Q: How can an antibody grip a surface crowded with arginines and lysines, yet broken by nonpolar patches? The target is an RNA-binding protein from a Lachnospiraceae bacterium.

Target sequence: MKGEFAGSVSGHDKGRIYVIIEEHEDSVMLCDGKHRTLDRLKKKNRKHVQIVKRHIFNEVIIEKLSGGEEVTDEEIKRAIRLYCRERGNDSILKGDRTGSN

Starting antibody Fv: VH: QVQLVQSGAEVKKPGASVKVSCKASGYNLLDDVMNWVRQAPGQGLEWMGWISAHYDIANYAQKVQGRVTMTADTSTSTAYMDLRSLRSDDTAVYYCARLNFYFDEDDEDDVDVWGQGTTVTVSS VL: DIVMTQTPLSLSVTPGQPASISCKSSQSLEDPILNLQLYWYLQKPGQPPQLLIYEASNRYSGVPDRFSGSGSGTDFTLKISRVEAEDVGIYYCMQALQRPLTFGQGTKVEIK

Computed backbone of the complex, before any changes:
Amino acid sequence: MKGEFAGSVSGHDKGRIYVIIEEHEDSVMLCDGKHRTLDRLKKKNRKHVQIVKRHIFNEVIIEKLSGGEEVTDEEIKRAIRLYCRERGNDSILKGDRTGSN
Amino acid sequence: QVQLVQSGAEVKKPGASVKVSCKASGYNLLDDVMNWVRQAPGQGLEWMGWISAHYDIANYAQKVQGRVTMTADTSTSTAYMDLRSLRSDDTAVYYCARLNFYFDEDDEDDVDVWGQGTTVTVSS
Amino acid sequence: DIVMTQTPLSLSVTPGQPASISCKSSQSLEDPILNLQLYWYLQKPGQPPQLLIYEASNRYSGVPDRFSGSGSGTDFTLKISRVEAEDVGIYYCMQALQRPLTFGQGTKVEIK
Repeated sequence: MKGEFAGSVSGHDKGRIYVIIEEHEDSVMLCDGKHRTLDRLKKKNRKHVQIVKRHIFNEVIIEKLSGGEEVTDEEIKRAIRLYCRERGNDSILKGDRTGSN
Repeated sequence: QVQLVQSGAEVKKPGASVKVSCKASGYNLLDDVMNWVRQAPGQGLEWMGWISAHYDIANYAQKVQGRVTMTADTSTSTAYMDLRSLRSDDTAVYYCARLNFYFDEDDEDDVDVWGQGTTVTVSS
Repeated sequence: DIVMTQTPLSLSVTPGQPASISCKSSQSLEDPILNLQLYWYLQKPGQPPQLLIYEASNRYSGVPDRFSGSGSGTDFTLKISRVEAEDVGIYYCMQALQRPLTFGQGTKVEIK
């Protein structure tokens, strides 16, 4: 799905995390906001990525991409960074709100 | 350069509260989470929790759940850790830290940075 | 919680000699997507911890090449090829695979 995180499992970029920008039958178009920006997407075979379960840190990106809104490279970098800090933790969805900001 | 500067040492009595500040420079608090780690005298490091200013949420270690609140003020670039109902075993050095778990050698933002620490002493 | 166990807890080393520290996790630190989530820190006297090795085997920026990390699964090792006086302090391994983040007990390295 557009906006989901994908980890490369093969090649020179093994271990890199991306956001899926476009999906095709046998490939995905990827962006990490720095090595592969929105104007220089990386194409990978679906077999060479591990797609991550839906996560709160990419919900805004998923909504923007499905609604045809533009995302920025900076938003994508931030989403990947925050995912890598707290990956796999869905307790944020039912969160301990801080009342900050 | 990324720097984290913490508030000064505190002496408290049991049952009081302490609020430690951590002023960040060299990056935007919205761009990363802030971790809090403490170290009792002569003891190892204990993770207390973290806060995401971007999502306005925090997660706390079970040992301090219910007694701690972590907040962030993006206008002053300052994170806070408020620990309530202090006990003598809360005596520790408290660190804020930007911990990085996804390194990219070509990225200038690939930093691991700790504040200088804040000594909190809880004694009667 | 993932328990991190370091051995030894204390090490007294003649300057110029090697040192080796073991860290064992209660479960695998391998992730299907990310690199190994094992980190080594040095805490010198009176200082905050500083990162030495990230993702099990990579030296952090500015760390001398006498430090090296290795291991996979549950078994990890930090090696110092030639211990120097500035290497004195407490060494911690830490896992970042899942919350809570957990540290080993620490290994105190001293010069004898």

A: It has to accommodate both charge and shape. All structures and binding effects here are computed, not measured, and may be mistaken. H: and L: mark the antibody's heavy and light chains, target residues have no prefix, and numbering is sequential along each chain.

Q: True or false: L:L34F+L:N35R, in CDR-L1, changes binding very little.

A: False; predicted binding improves, making this the current lead. Leucine lies against I17 and R87, whereas phenylalanine lies against Y83 and R87. The arginine rests on G15, which asparagine only grazes. Either replacement could supply the gain.

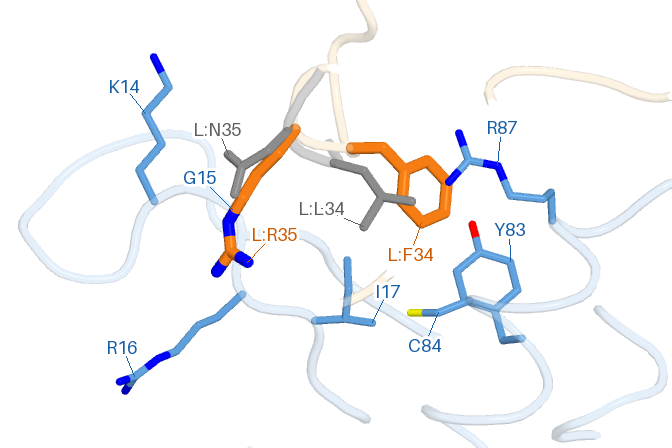
L:L34F+L:N35R near G15, Y83 and R87, with old side chains gray, new ones orange and target residues blue. These views use one predicted model apiece and draw its polar contacts as dashes; the discussion ignores those that don't recur across predictions.

Q: Does H:D104Q+H:D107Y+L:R99S compromise recognition?

A: Yes, severely, in the prediction. Both CDR-H3 aspartates give up salt bridges to K34, although glutamine reaches R16 and I17 and tyrosine still touches K34. In CDR-L3, serine loses the arginine's bridge to E86. Removing these charge pairs together is the likely cost.

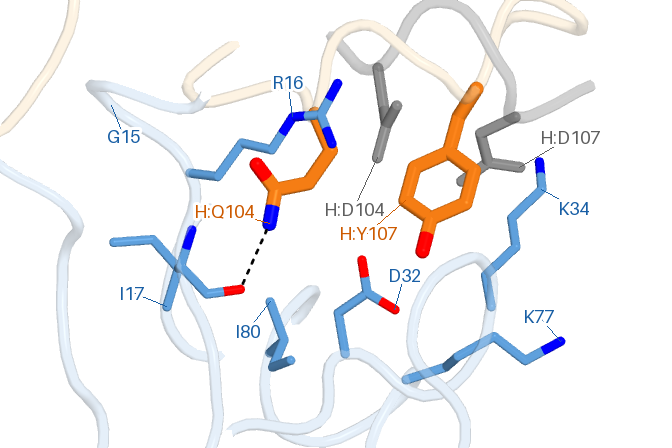
H:D104Q+H:D107Y near R16, I17 and K34.

Q: Is the interaction likely to be reinforced by H:Y102D?

A: No, likely undermined. This CDR-H3 tyrosine nestles against R16, I17 and C84 and hydrogen-bonds to the I17 backbone. Aspartate keeps only C84, and its new salt bridge to R85 apparently cannot compensate.

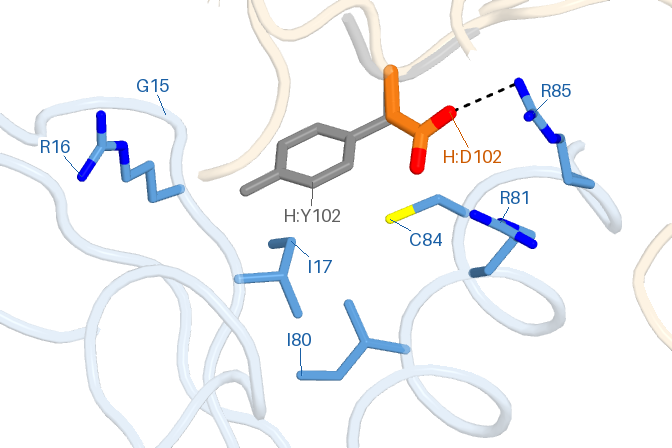
H:Y102D among R16, I17, C84 and R85.

Q: True or false: H:V33L+L:I33V leaves binding much like the current lead's.

A: True, as modelled. In CDR-H1, leucine adds L82 and E86 to valine's contact with R85, while L:33 touches Q50 either way. The extra contact brings no net benefit, and the lead stays.

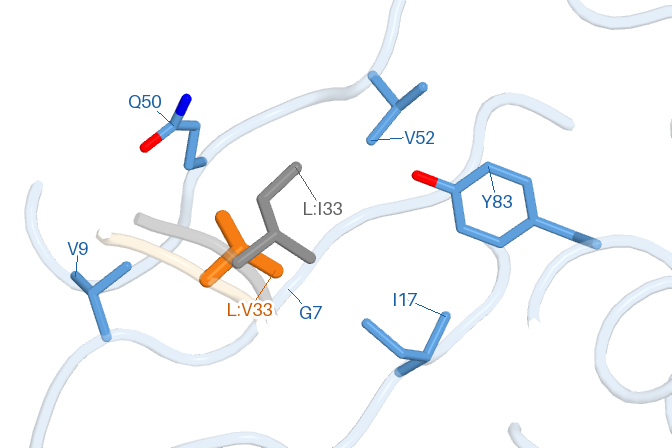
L:I33V near Q50 and V52.

Q: Does H:Y102F compromise recognition?

A: Yes, predicted recognition suffers. Phenylalanine keeps C84, but loses R16, I17 and the backbone hydrogen bond. Since only the hydroxyl is removed, that group probably anchors the ring.

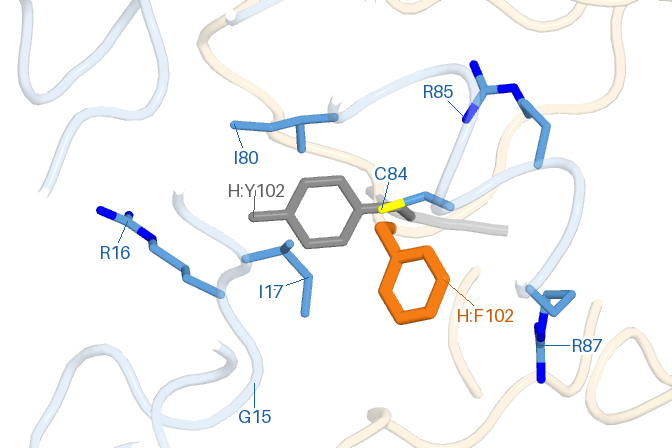
H:Y102F near R16, I17 and C84.

Q: Is H:D32W+H:I57Q+H:E105D likely to strengthen the interaction?

A: No, it is expected to weaken. In CDR-H1, tryptophan still lies against R81 and R85 but cannot form aspartate's salt bridge to R85. Glutamine loosens CDR-H2's contact with I92, and the shorter acid in CDR-H3 loses its bridge to R16. Any of these could contribute.

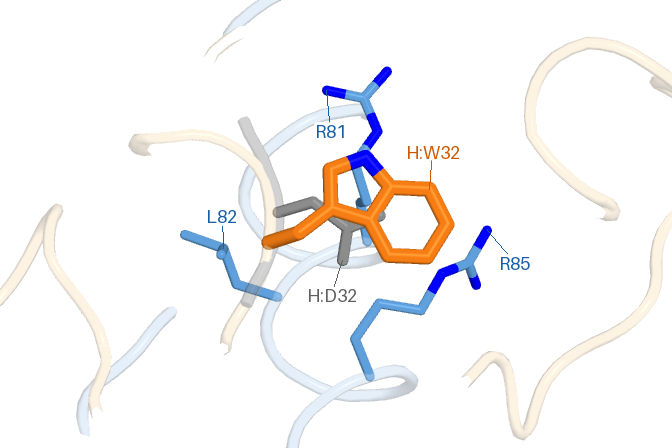
H:D32W beside R81 and R85.

Q: True or false: H:D32G makes little difference to binding.

A: False; computed binding deteriorates. Glycine gives up both the R85 salt bridge and the packing against R81 and R85. Together with the tryptophan mutant, this suggests that these arginines favor an acidic partner.

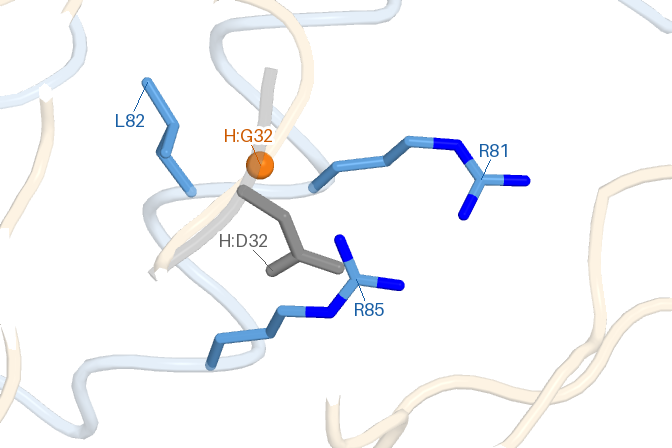
H:D32G beside R81, L82 and R85.

Q: Does H:L30R+H:Y102D impair recognition?

A: Yes, the predicted loss is large. Aspartate again forfeits tyrosine's hold on R16 and I17, this time with no bridge to R85. Position H:30, in CDR-H1, only skims the target with either side chain, so its contacts do not explain the steeper fall.

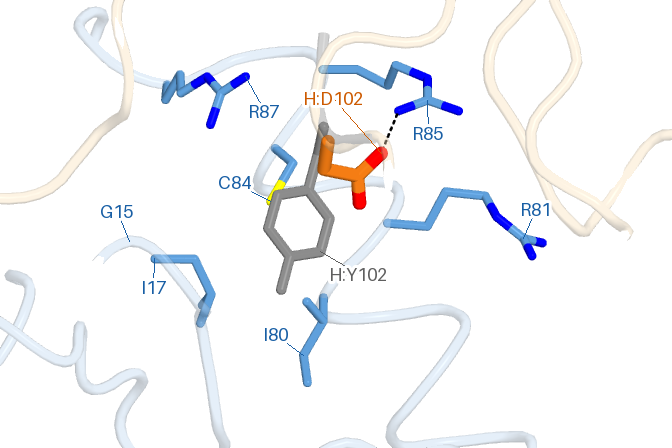
H:Y102D near I17, C84 and R85.

Q: Is the interaction likely to be reinforced by H:Y102E+L:F34Q+L:L97Q?

A: No, likely undermined badly. Glutamate pairs with R87 but abandons R16 and I17, and glutamine at L:34 loses the ring's contact with Y83. In CDR-L3, L:97 is marginal before and after. Blame cannot be divided, though losing the tyrosine again fits the decline.

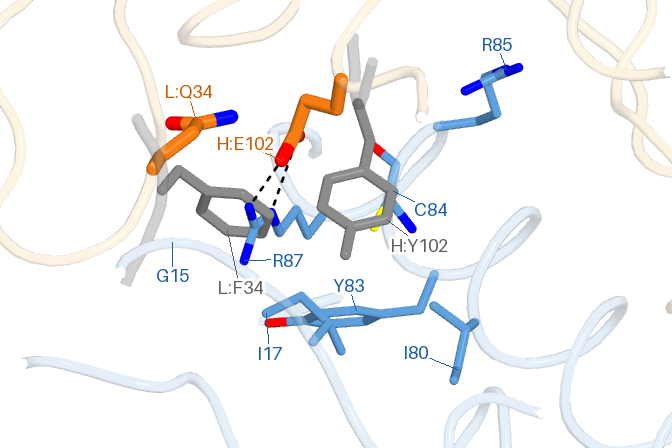
H:Y102E+L:F34Q near I17, Y83, C84 and R87.

Q: True or false: L:P32F changes binding very little.

A: False; modelled binding improves, and this mutant becomes the current lead. Proline touches only Q50, while phenylalanine covers Q50, V52 and Y83. Its CDR-L1 neighbors rearrange: L:I33 moves onto G7 and G15, L:F34 leaves Y83 and R87, and L:D31 pairs with R87. The ring probably suits this largely nonpolar patch.

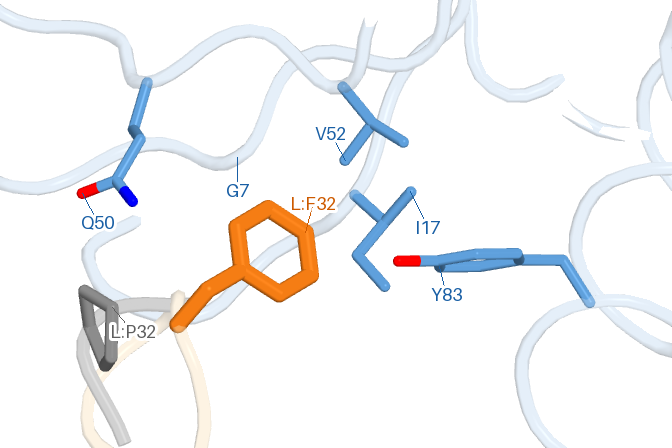
L:P32F against Q50, V52 and Y83.

Q: Does L:I33V compromise recognition in this setting?

A: No, predicted recognition is essentially unaffected. Valine keeps G7 and G15 and loses I17, a contact that seems dispensable here. The lead retains isoleucine.

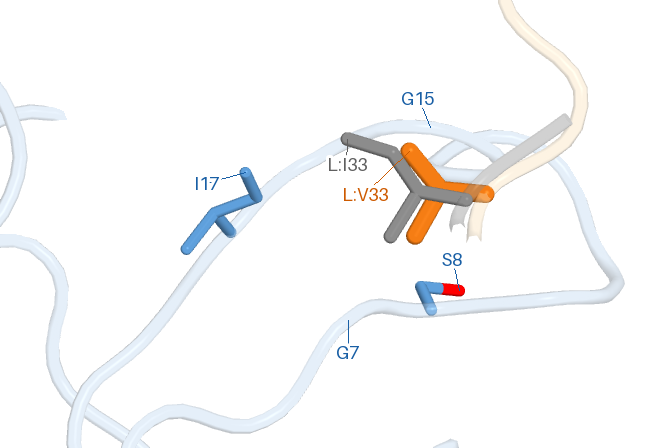
L:I33V near G7, G15 and I17.

Q: Is the interaction likely to be reinforced by H:L30R alone?

A: No, likely left as is. Leucine and arginine both merely brush R78, which may explain the tolerance. The lead is unchanged.

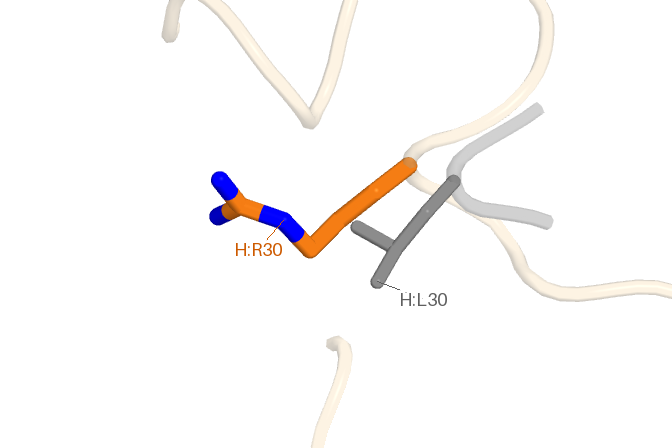
H:L30R, with no target residue close enough to be drawn.

Q: True or false: H:L30R+H:V33L+H:H54I has little effect on binding.

A: False; predicted binding improves, giving a new lead. H:R30 stays peripheral, and H:L33 again spreads from R85 to L82 and E86. In CDR-H2, isoleucine keeps histidine's contact with R78 but loses L82. Nearby, H:W50 gains a hydrogen bond to the E86 backbone and H:S52 meets F57.

The first two replacements appear in earlier neutral mutants, but H:H54I is never seen alone, so the credit stays with the combination.

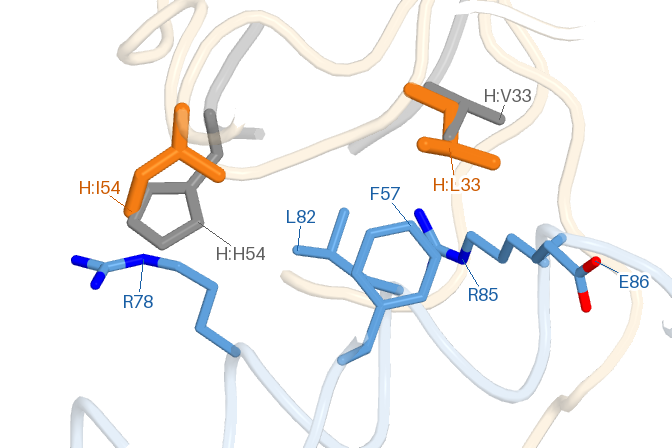
H:V33L+H:H54I near R78, L82, R85 and E86.

Q: Does H:F101V compromise recognition?

A: Yes, the prediction is weaker. This CDR-H3 phenylalanine lies against R85 and R87. Valine keeps R87 but holds R85 only through a backbone hydrogen bond, while H:N100 loses packing on R85 and H:Y102 on R16. A broad ring probably fits the arginines better and steadies the loop.

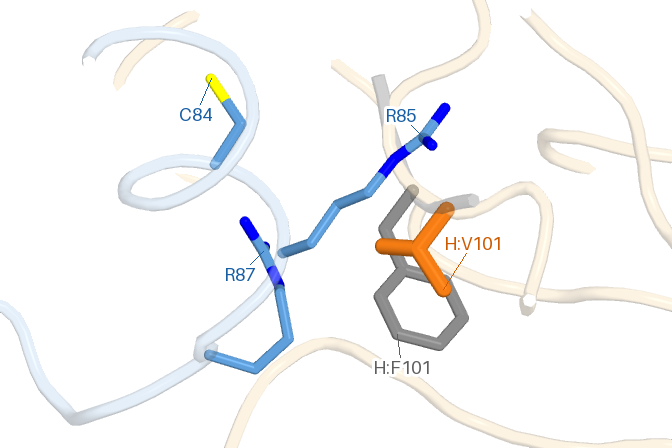
H:F101V beside R85 and R87.

Q: Is H:N100Y+H:F101S+L:F32L likely to reinforce the interaction?

A: No, it is predicted to weaken sharply, and the antibody shifts on the target. Tyrosine loses asparagine's hydrogen bond and packing with R85. Serine touches R85 and bonds to the C84 backbone, but lets go of R87. Leucine only grazes V9 and Q50, where phenylalanine covers I17, Q50, V52 and Y83. With the whole complex moving, no single loss can be blamed.

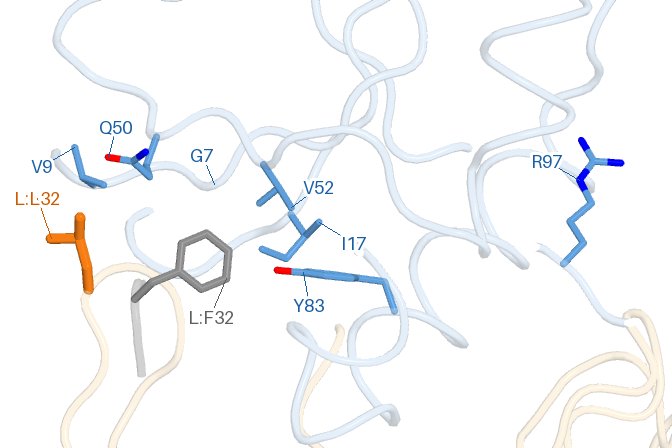
L:F32L near I17, Q50, V52 and Y83.

Q: Which design comes out best overall?

A: The one carrying H:L30R+H:V33L+H:H54I and L:P32F+L:L34F+L:N35R. It is predicted to bind far better than the start, with a confidently modelled interface.

Final sequences: VH: QVQLVQSGAEVKKPGASVKVSCKASGYNLRDDLMNWVRQAPGQGLEWMGWISAIYDIANYAQKVQGRVTMTADTSTSTAYMDLRSLRSDDTAVYYCARLNFYFDEDDEDDVDVWGQGTTVTVSS VL: DIVMTQTPLSLSVTPGQPASISCKSSQSLEDFIFRLQLYWYLQKPGQPPQLLIYEASNRYSGVPDRFSGSGSGTDFTLKISRVEAEDVGIYYCMQALQRPLTFGQGTKVEIK

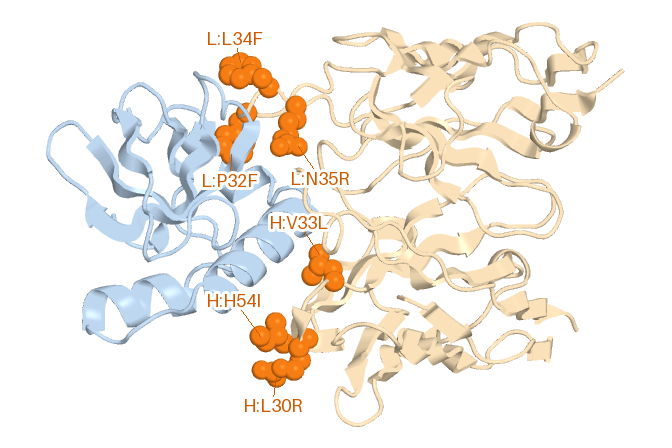
The whole final complex, with the target pale blue, the antibody pale orange and side chains that differ from the start as orange spheres.

Q: What does this target want from a binder?

A: The predictions favor well-placed rings amid complementary charges. The clearest preferences are tyrosine at H:102, with its hydroxyl available to the I17 backbone; phenylalanine at H:101, against R85 and R87; phenylalanine at L:32, over Q50, V52 and Y83; and aspartate at H:32, paired with R85.

Evidence from combined replacements also favors CDR-H3 acids facing K34 and R16, asparagine at H:100 beside R85, and arginine at L:99 opposite E86. It supports L:F34 with L:R35 near G15, and nonpolar H:L33 and H:I54, accompanied by H:R30, along the helix bearing R78 and L82. L:33 tolerates isoleucine or valine.

The modelled results argue against shrinking the key rings, removing the tyrosine's hydroxyl or stripping out several salt bridges at once. Even on this basic surface, an added acid is a poor trade for the tyrosine at H:102.